The target is a NUDIX domain-containing protein from Leyella lascolaii, possibly just one domain of the full protein.

Target sequence: MRITEKFAFCPVCGSCHFTTDSVKSKKCDNCGFEYFVNPASSNAAFILDNEGRLLVERRLREPAKGTLDLPGGFADAGETAEEGVIREVREETGLEITSPRYMFSLPNSYRFSGIDIPTLDLFFLCRVTDTTKLRAGDDAAECFWMAPEDIHTELFGLSSIRYGLSIFKDMIDKGKLP

The starting binder is a 64-residue helical minibinder: SYNEIAYYQQLLSMGFSPEDAEEIMERLEELVEESGNDSADEIRQLFYRGISSFFKEKRARALR

Modelled complex:
């Protein structure tokens, strides 16, 4: 269900006259409050070791519990995308990355609490040399290095991650990975 | 020497049919036997190698 369909009342004054104003906005006819459905920013990291192996996580929770995923998460207020990916990687894997490189972004729709939340997923490339602190965070069942030849998008349960991974593999195959 | 039930259940949660999951577990068993006594980390690596082998064979048959 779209956010504009679910949010029936003005969050400022409580009016039921909170109506669609455009394809992505609502406006309160009582108090004039305008609400825009902007995509949430999310980060994901392609983390490579010195052997070119990719860091992957196995999901502990729904959606797609038990499938593979990349380290990442929603951006926090007040941080850059680079700061956010550094924070997420530390929290989830214990690794300290210092120079994440933005590669591309993909639009996505994330189902949460019965509502489709639009996201903009930012993908970063990170190379690490000190892997000694690697550990799975509380929200992942495990965290490990996967050899490039064993990377198959079918193992990843989230559609944006699968699509991002296909772009990533194509870059590797064409020698265009920065 | 590894938790076969857990790996089989993981395959089902990833969307493999019971038939394909059984085939992948047979590949894992073969790889573990060939490699000898392995740590949990090494068994996990062989598990994903077995899945990769399964996909490669399936794609090769589809091209015929």
């Amino acid at each position: 269900m779209r956010i504009t369909e679910k949010f029936a009342f003005c969050p400022v004054c409580g009016s039921c006259h909170f109506t669609t104003d455009s394809v992505k906005s609502k406006k309160c006819d009582n108090c004039g409050f305008e609400y825009f459905v902007n995509p949430a920013s999310s980060n994901a990291a392609f983390i490579l070791d010195n052997e070119g192996r990719l860091l992957v996580e196995r999901r502990l929770r729904e959606p797609a519990k038990g499938t593979l995923d990349l380290p990442g998460g929603f951006a926090d207020a007040g941080e850059t995308a680079e700061e956010g990916v550094i924070r997420e990687v530390r929290e989830e894997t214990g690794l300290e990355i210092t120079s994440p490189r933005y590669m591309f972004s993909l639009p996505n729709s994330y189902r949460f609490s019965g509502i489709d939340i639009p996201t903009l997923d930012l993908f970063f490339l990170c190379r690490v040399t000190d892997t000694t602190k690697l550990r799975a965070g509380d929200d992942a069942a495990e965290c490990f290095w996967m050899a490039p030849e064993d990377i198959h998008t079918e193992l990843f349960g989230l559609s944006s991650i699968r699509y991002g991974l296909s772009i990533f593999k194509d870059m590797i195959d064409k020698g265009k990975l920065p | 020497s590894y938790n076969e039930i857990a790996y089989y259940q993981q395959l089902l949660s990833m969307g493999f049919s019971p038939e394909d999951a059984e085939e992948i577990m047979e590949r894992l068993e073969e790889l573990v036997e060939e490699s000898g006594n392995d740590s949990a980390d090494e068994i996990r690596q062989l598990f994903y190698r077995g899945i990769s082998s399964f996909f490669k064979e399936k794609r090769a048959r589809a091209l015929r």

The site on the target combines strand residues (R58, G66, T67, L68, E142, F144, M146), helical residues (E149, D150, E154, L155) and loop residues (K65, A147, H152). All structures and binding effects here come from calculation, with no experiment behind them. Each mutant is compared with the reference, meaning the best design up to that point, and mutated positions are always the binder's.

## Mutant 1: positions 10, 44, 48 and 55

Combining Q to R at position 10, R to Y at 44, Y to H at 48 and F to M at 55 gives a mutant predicted to bind much more weakly. In the reference, Q10 rests against target R58, R44 forms a salt bridge with target E142, and Y48 and F55 both reach target L155. The mutant cannot be placed reliably, so its contacts are unknown and no single mutation can be blamed.

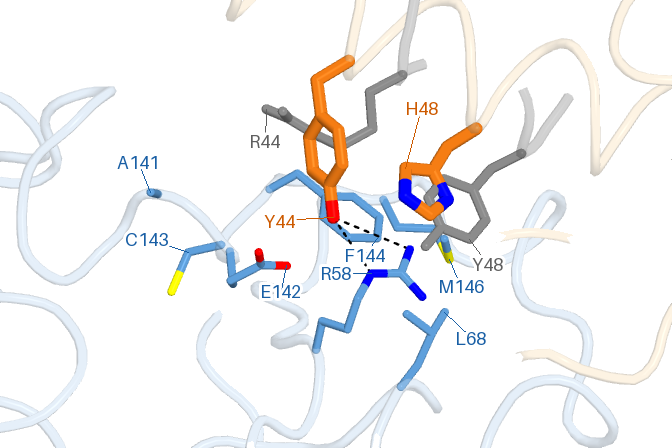
Y to H at 48 and R to Y at 44 near target L68, E142, F144 and M146, with old side chains gray, new ones orange and target residues blue. In every panel, a dashed line is a polar contact in that particular model; the text goes by what most predictions agree on, which may be fewer bonds.

## Mutant 2: positions 16, 49, 55 and 59

With F to S at position 16, R to T at 49, F to K at 55 and R to I at 59, the binder is predicted to bind far more weakly. Before, F16 and F55 cover target L155, R49 pairs with target E149 and D150, and R59 hydrogen bonds to target H152. No trustworthy pose emerges afterwards. Losing aromatic cover and polar partners together is a plausible cause.

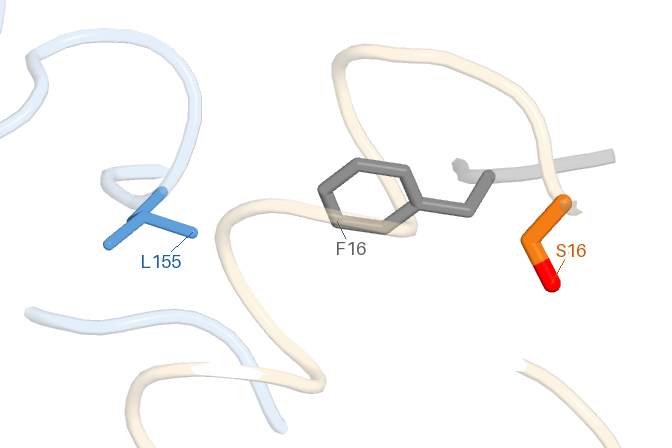
F to S at 16 beside target L155, with the mutant overlaid on the reference pose.

## Mutant 3: position 49

R to E at position 49 is predicted to weaken binding greatly. This residue, on the third helix, forms salt bridges with target E149 and D150. The mutant's placement is uncertain, but glutamate would bring negative charge to an already acidic spot, probably turning attraction into repulsion.

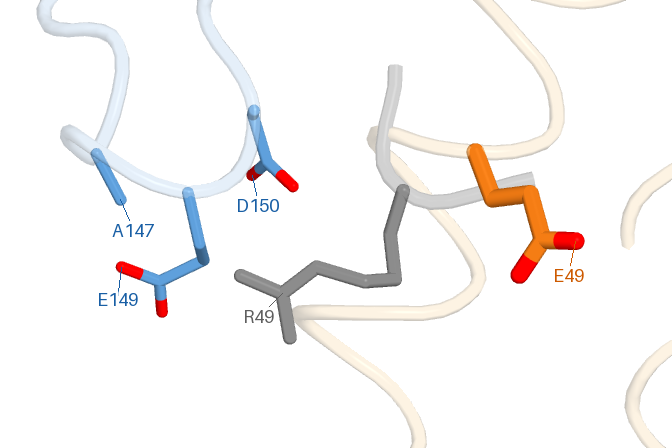
R to E at 49 with target A147, E149 and D150.

## Mutant 4: position 59

Changing R to Y at position 59 also gives a design predicted to bind much more weakly. R59, late in the third helix, hydrogen bonds to target H152, and the tyrosine version has no dependable pose. A rigid ring may be a poor substitute for a long, flexible, charged side chain at this edge of the site.

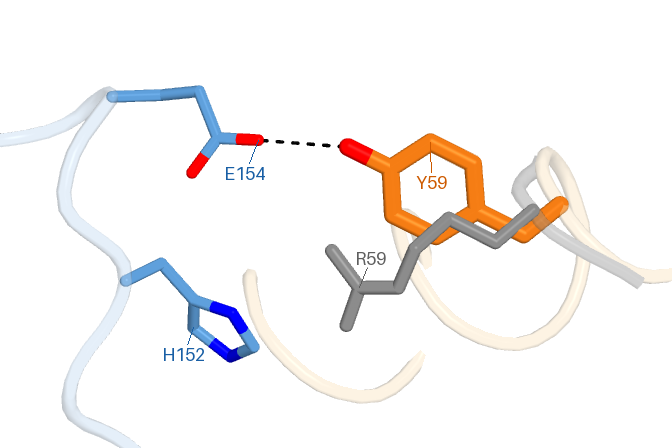
R to Y at 59 with target H152 and E154.

## Mutant 5: position 48

On its own, Y to H at position 48 causes a large drop in predicted binding. Y48 lies across target L68, F144, M146 and L155, the hydrophobic center of the site. The model cannot settle on a complex with histidine, which is smaller and more polar and probably covers that surface poorly. This mutation could be enough to explain mutant 1, though its companions there are not cleared.

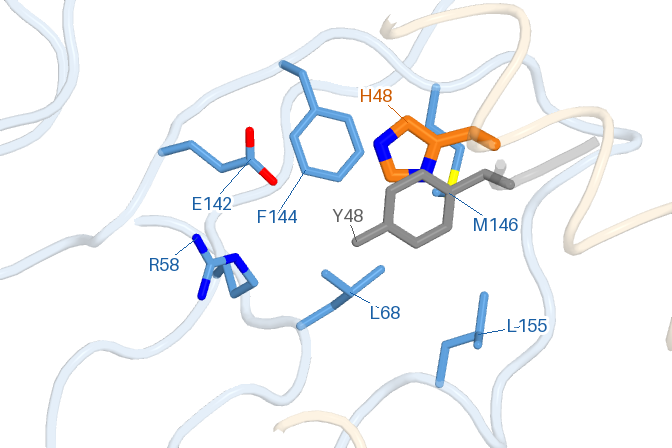
Y to H at 48 among target L68, F144, M146 and L155.

## Mutant 6: position 51

The mutant with I to R at position 51 is predicted to bind far more weakly. I51, a turn along the helix from Y48, sits against target L155. No reliable arrangement is found with arginine. The likely trouble is a long, charged side chain where a compact nonpolar one meets a leucine.

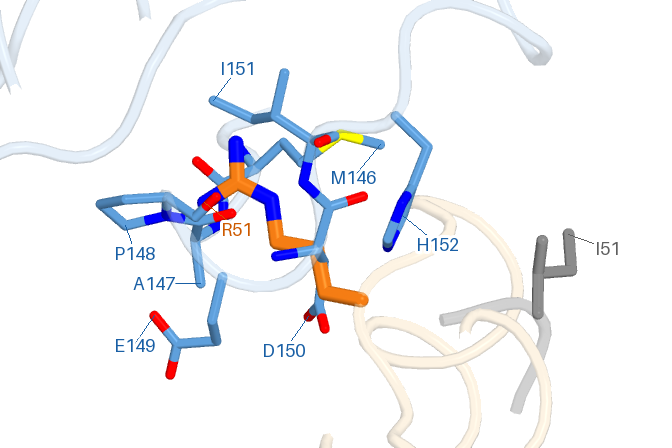
I to R at 51 near target M146 through H152, with the mutant overlaid on the reference pose.

## Mutant 7: position 10

For Q to K at position 10, in the first helix, predicted binding is much weaker. Glutamine rests against target R58. Lysine keeps that contact and adds a salt bridge to target E142, but it also puts positive charge close to R58.

Elsewhere, binder Y48 and S52 gain hydrogen bonds to target E142 and D150, while M14 leaves target L68 and Y48 leaves target L155. The new polar bonds apparently cannot pay for the repulsion and lost hydrophobic contact. The starting design remains the reference.

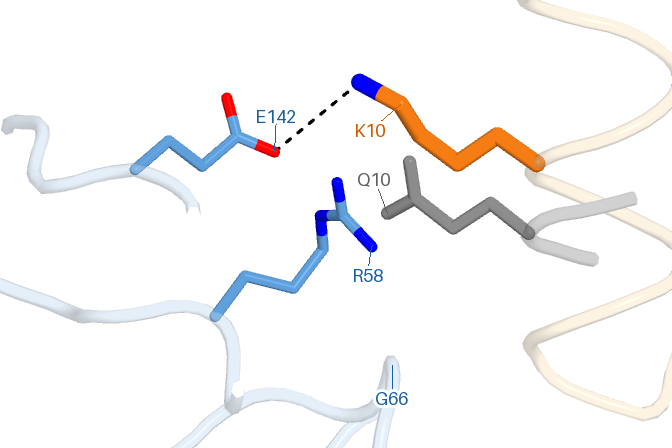
Q to K at 10 with target R58, G66 and E142.

## Mutant 8: position 14

With M to F at position 14, the binder is predicted to bind more tightly. Methionine, at the end of the first helix, touches target L68, whereas phenylalanine spans target T67, L68 and L155. A broad, flat ring probably fills this side of the hydrophobic patch more completely.

Binder Q10 also trades simple contact for hydrogen bonds to target R58 and the backbone of G66. Y48 moves against target D150 as R49 and S52 ease away from it. This mutant becomes the reference, and F14 is carried forward.

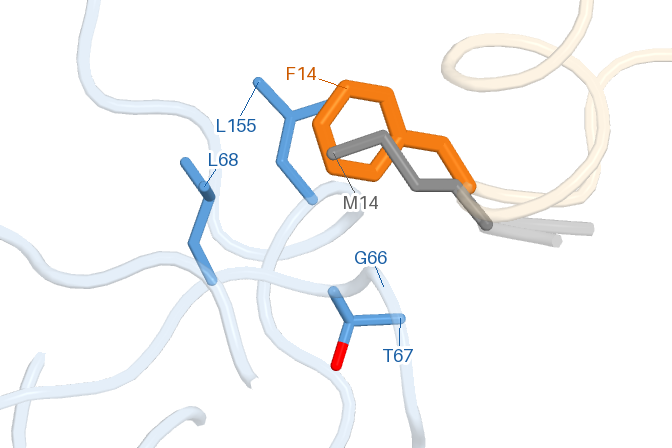
M to F at 14 with target G66, T67, L68 and L155.

## Mutant 9: positions 14, 45, 49 and 52

Together, F to E at position 14, Q to V at 45, R to Y at 49 and S to E at 52 are predicted to make binding far weaker. In the reference, Q45 and R49 only graze the target, but F14 covers its leucines and S52 hydrogen bonds to target D150, H152 and the backbone of E149. The mutant has no credible pose. Either glutamate is suspect, one facing nonpolar surface and the other acidic surface, but neither is tested alone.

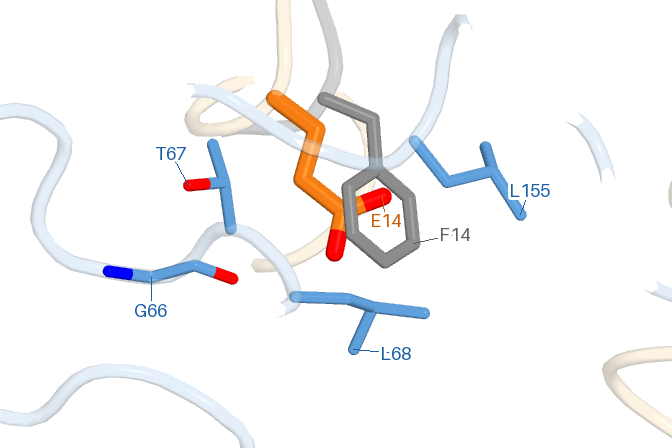
F to E at 14 near target T67, L68 and L155, with the mutant overlaid on the reference pose.

## Mutant 10: position 15

G to P at position 15 yields a design predicted to bind much more weakly. Neither residue makes lasting contact with the target from this loop. However, binder F16 loses target L155 and Q10 loses its hydrogen bonds, while S52 and R59 pick up contacts with target D150 and H152, respectively. Glycine allows backbone angles that proline cannot adopt, so the mutation probably distorts the turn between F14 and F16.

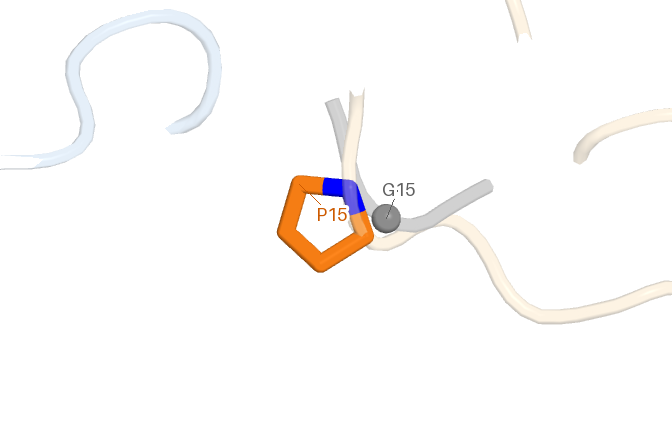
G to P at 15, with no target residue close enough to draw.

## Mutant 11: position 44

R to K at position 44 leaves predicted binding about the same. Both residues, on the third helix, form a salt bridge with target E142 and lean on target F144, although binder Y48 loses contact with target L68 in the mutant. A positive tip on a long aliphatic stem seems sufficient here. The reference keeps R44.

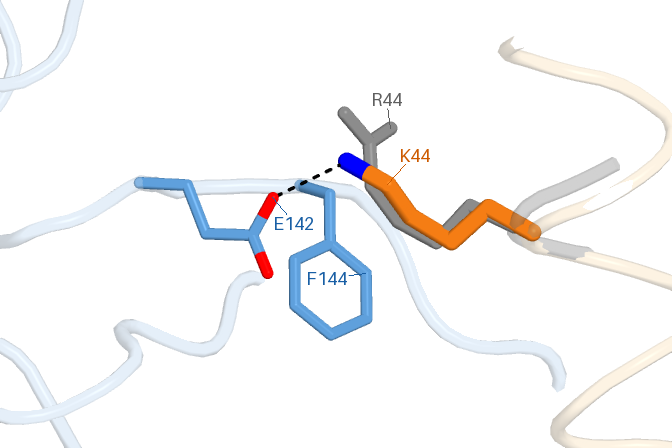
R to K at 44 with target E142 and F144.

## Mutant 12: position 7

The binder with Y to K at position 7 is predicted to bind about as tightly as the reference. Neither side chain engages the target consistently from the first helix. Binder Q10 swaps its hydrogen bonds for plain contact with target R58, and Y48 leaves target D150, which suggests those interactions are not decisive by themselves. Y7 stays.

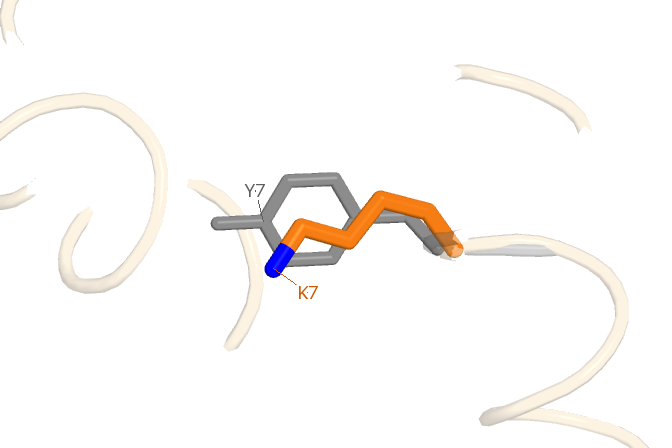
Y to K at 7, with no target residue near enough to show.

## Mutant 13: position 14

After F to I at position 14, the design is predicted to bind far more weakly. Isoleucine keeps target L155 but gives up T67 and L68. Binder F16 also loses target L155, Q10 loses its hydrogen bond to target R58, and Y48 leaves target D150. Being hydrophobic is apparently not enough: methionine and phenylalanine both reach L68, while the shorter, branched isoleucine does not.

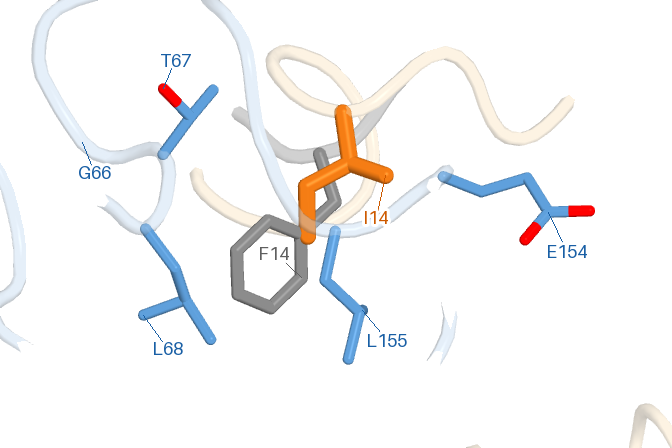
F to I at 14 with target T67, L68 and L155.

## Mutant 14: positions 14, 49, 51 and 52

Predicted binding falls sharply with F to Y at position 14, R to N at 49, I to S at 51 and S to Q at 52. The model finds no convincing complex. F14 and I51 previously touch target L155, so the mutations add polarity beside it, while also removing the charge near target D150 and enlarging the hydrogen-bonding serine. Tyrosine at 14 cannot be judged from this combination.

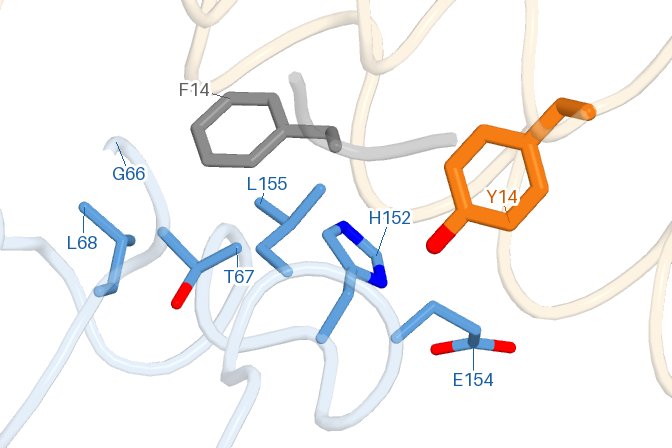
F to Y at 14 near target T67, L68 and L155, with the mutant overlaid on the reference pose.

## Mutant 15: position 55

F to Y at position 55 produces a binder predicted to bind more tightly. Both rings lie against target H152 and E154 from the third helix, so the contacts do not explain the gain. A hydroxyl may suit this polar rim, though no new hydrogen bond appears. Y55 joins F14 in the new reference.

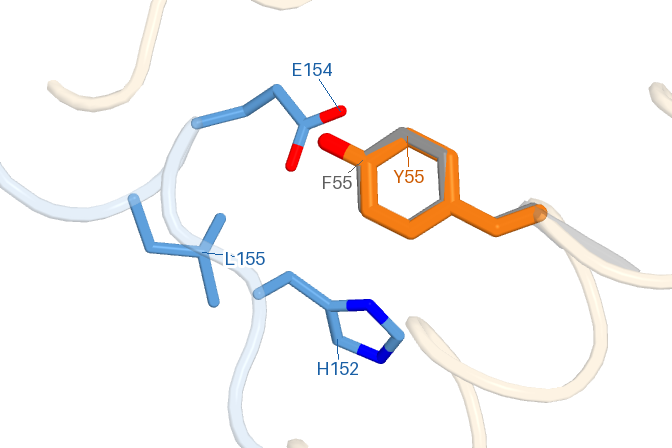
F to Y at 55 with target H152, E154 and L155.

## Mutant 16: positions 13, 28, 45 and 62

The combination of S to T at position 13, L to F at 28, Q to R at 45 and A to E at 62 is predicted to bind more tightly. T13 touches target G66, as serine does. R45 skims target D150, where glutamine skims both D150 and R53. Positions 28 and 62 stay off the interface, and binder Y48 loses its contact with target D150.

Extra positive charge near D150 or a steadier fold might help, but the contacts offer no clear explanation and no mutation is isolated. All four are kept.

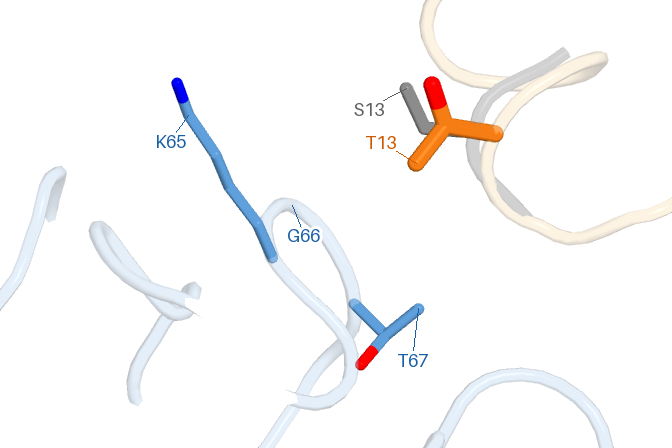
S to T at 13 with target K65, G66 and T67.

## What the target wants

Mutant 16 is the best design overall, with a confidently modelled interface and much tighter predicted binding than the start. It carries T13, F14, F28, R45, Y55 and E62.

Final sequence: SYNEIAYYQQLLTFGFSPEDAEEIMERFEELVEESGNDSADEIRRLFYRGISSFYKEKRARELR

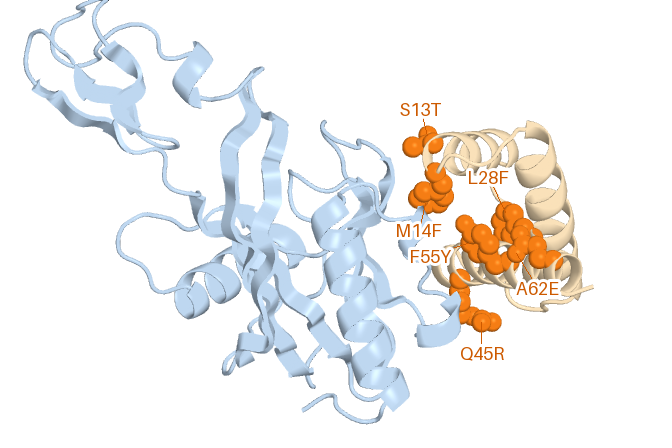
The final complex, with the target pale blue, the binder pale orange and side chains that differ from the start as orange spheres.

The predictions favor broad nonpolar coverage of target L68, F144, M146 and L155. Binder F14 and Y48 supply large rings, with F16 and I51 closing around L155 and G15 probably preserving the turn.

Around that center, they favor complementary charge: arginine or lysine at 44 for target E142, and arginine at 49 for target E149 and D150. Neutral Q10 suits target R58, and tyrosine at 55 is preferred to phenylalanine beside target H152 and E154. Small S52 hydrogen bonds to the acidic rim, though it is never mutated alone. R59 seems worth keeping, even though its hydrogen bond is absent from the final model.

The predictions argue against lysine at 10, isoleucine at 14, proline at 15, histidine at 48, glutamate at 49, arginine at 51 and tyrosine at 59. In general, they favor keeping the center well covered and nonpolar, and avoiding like charges at its edges.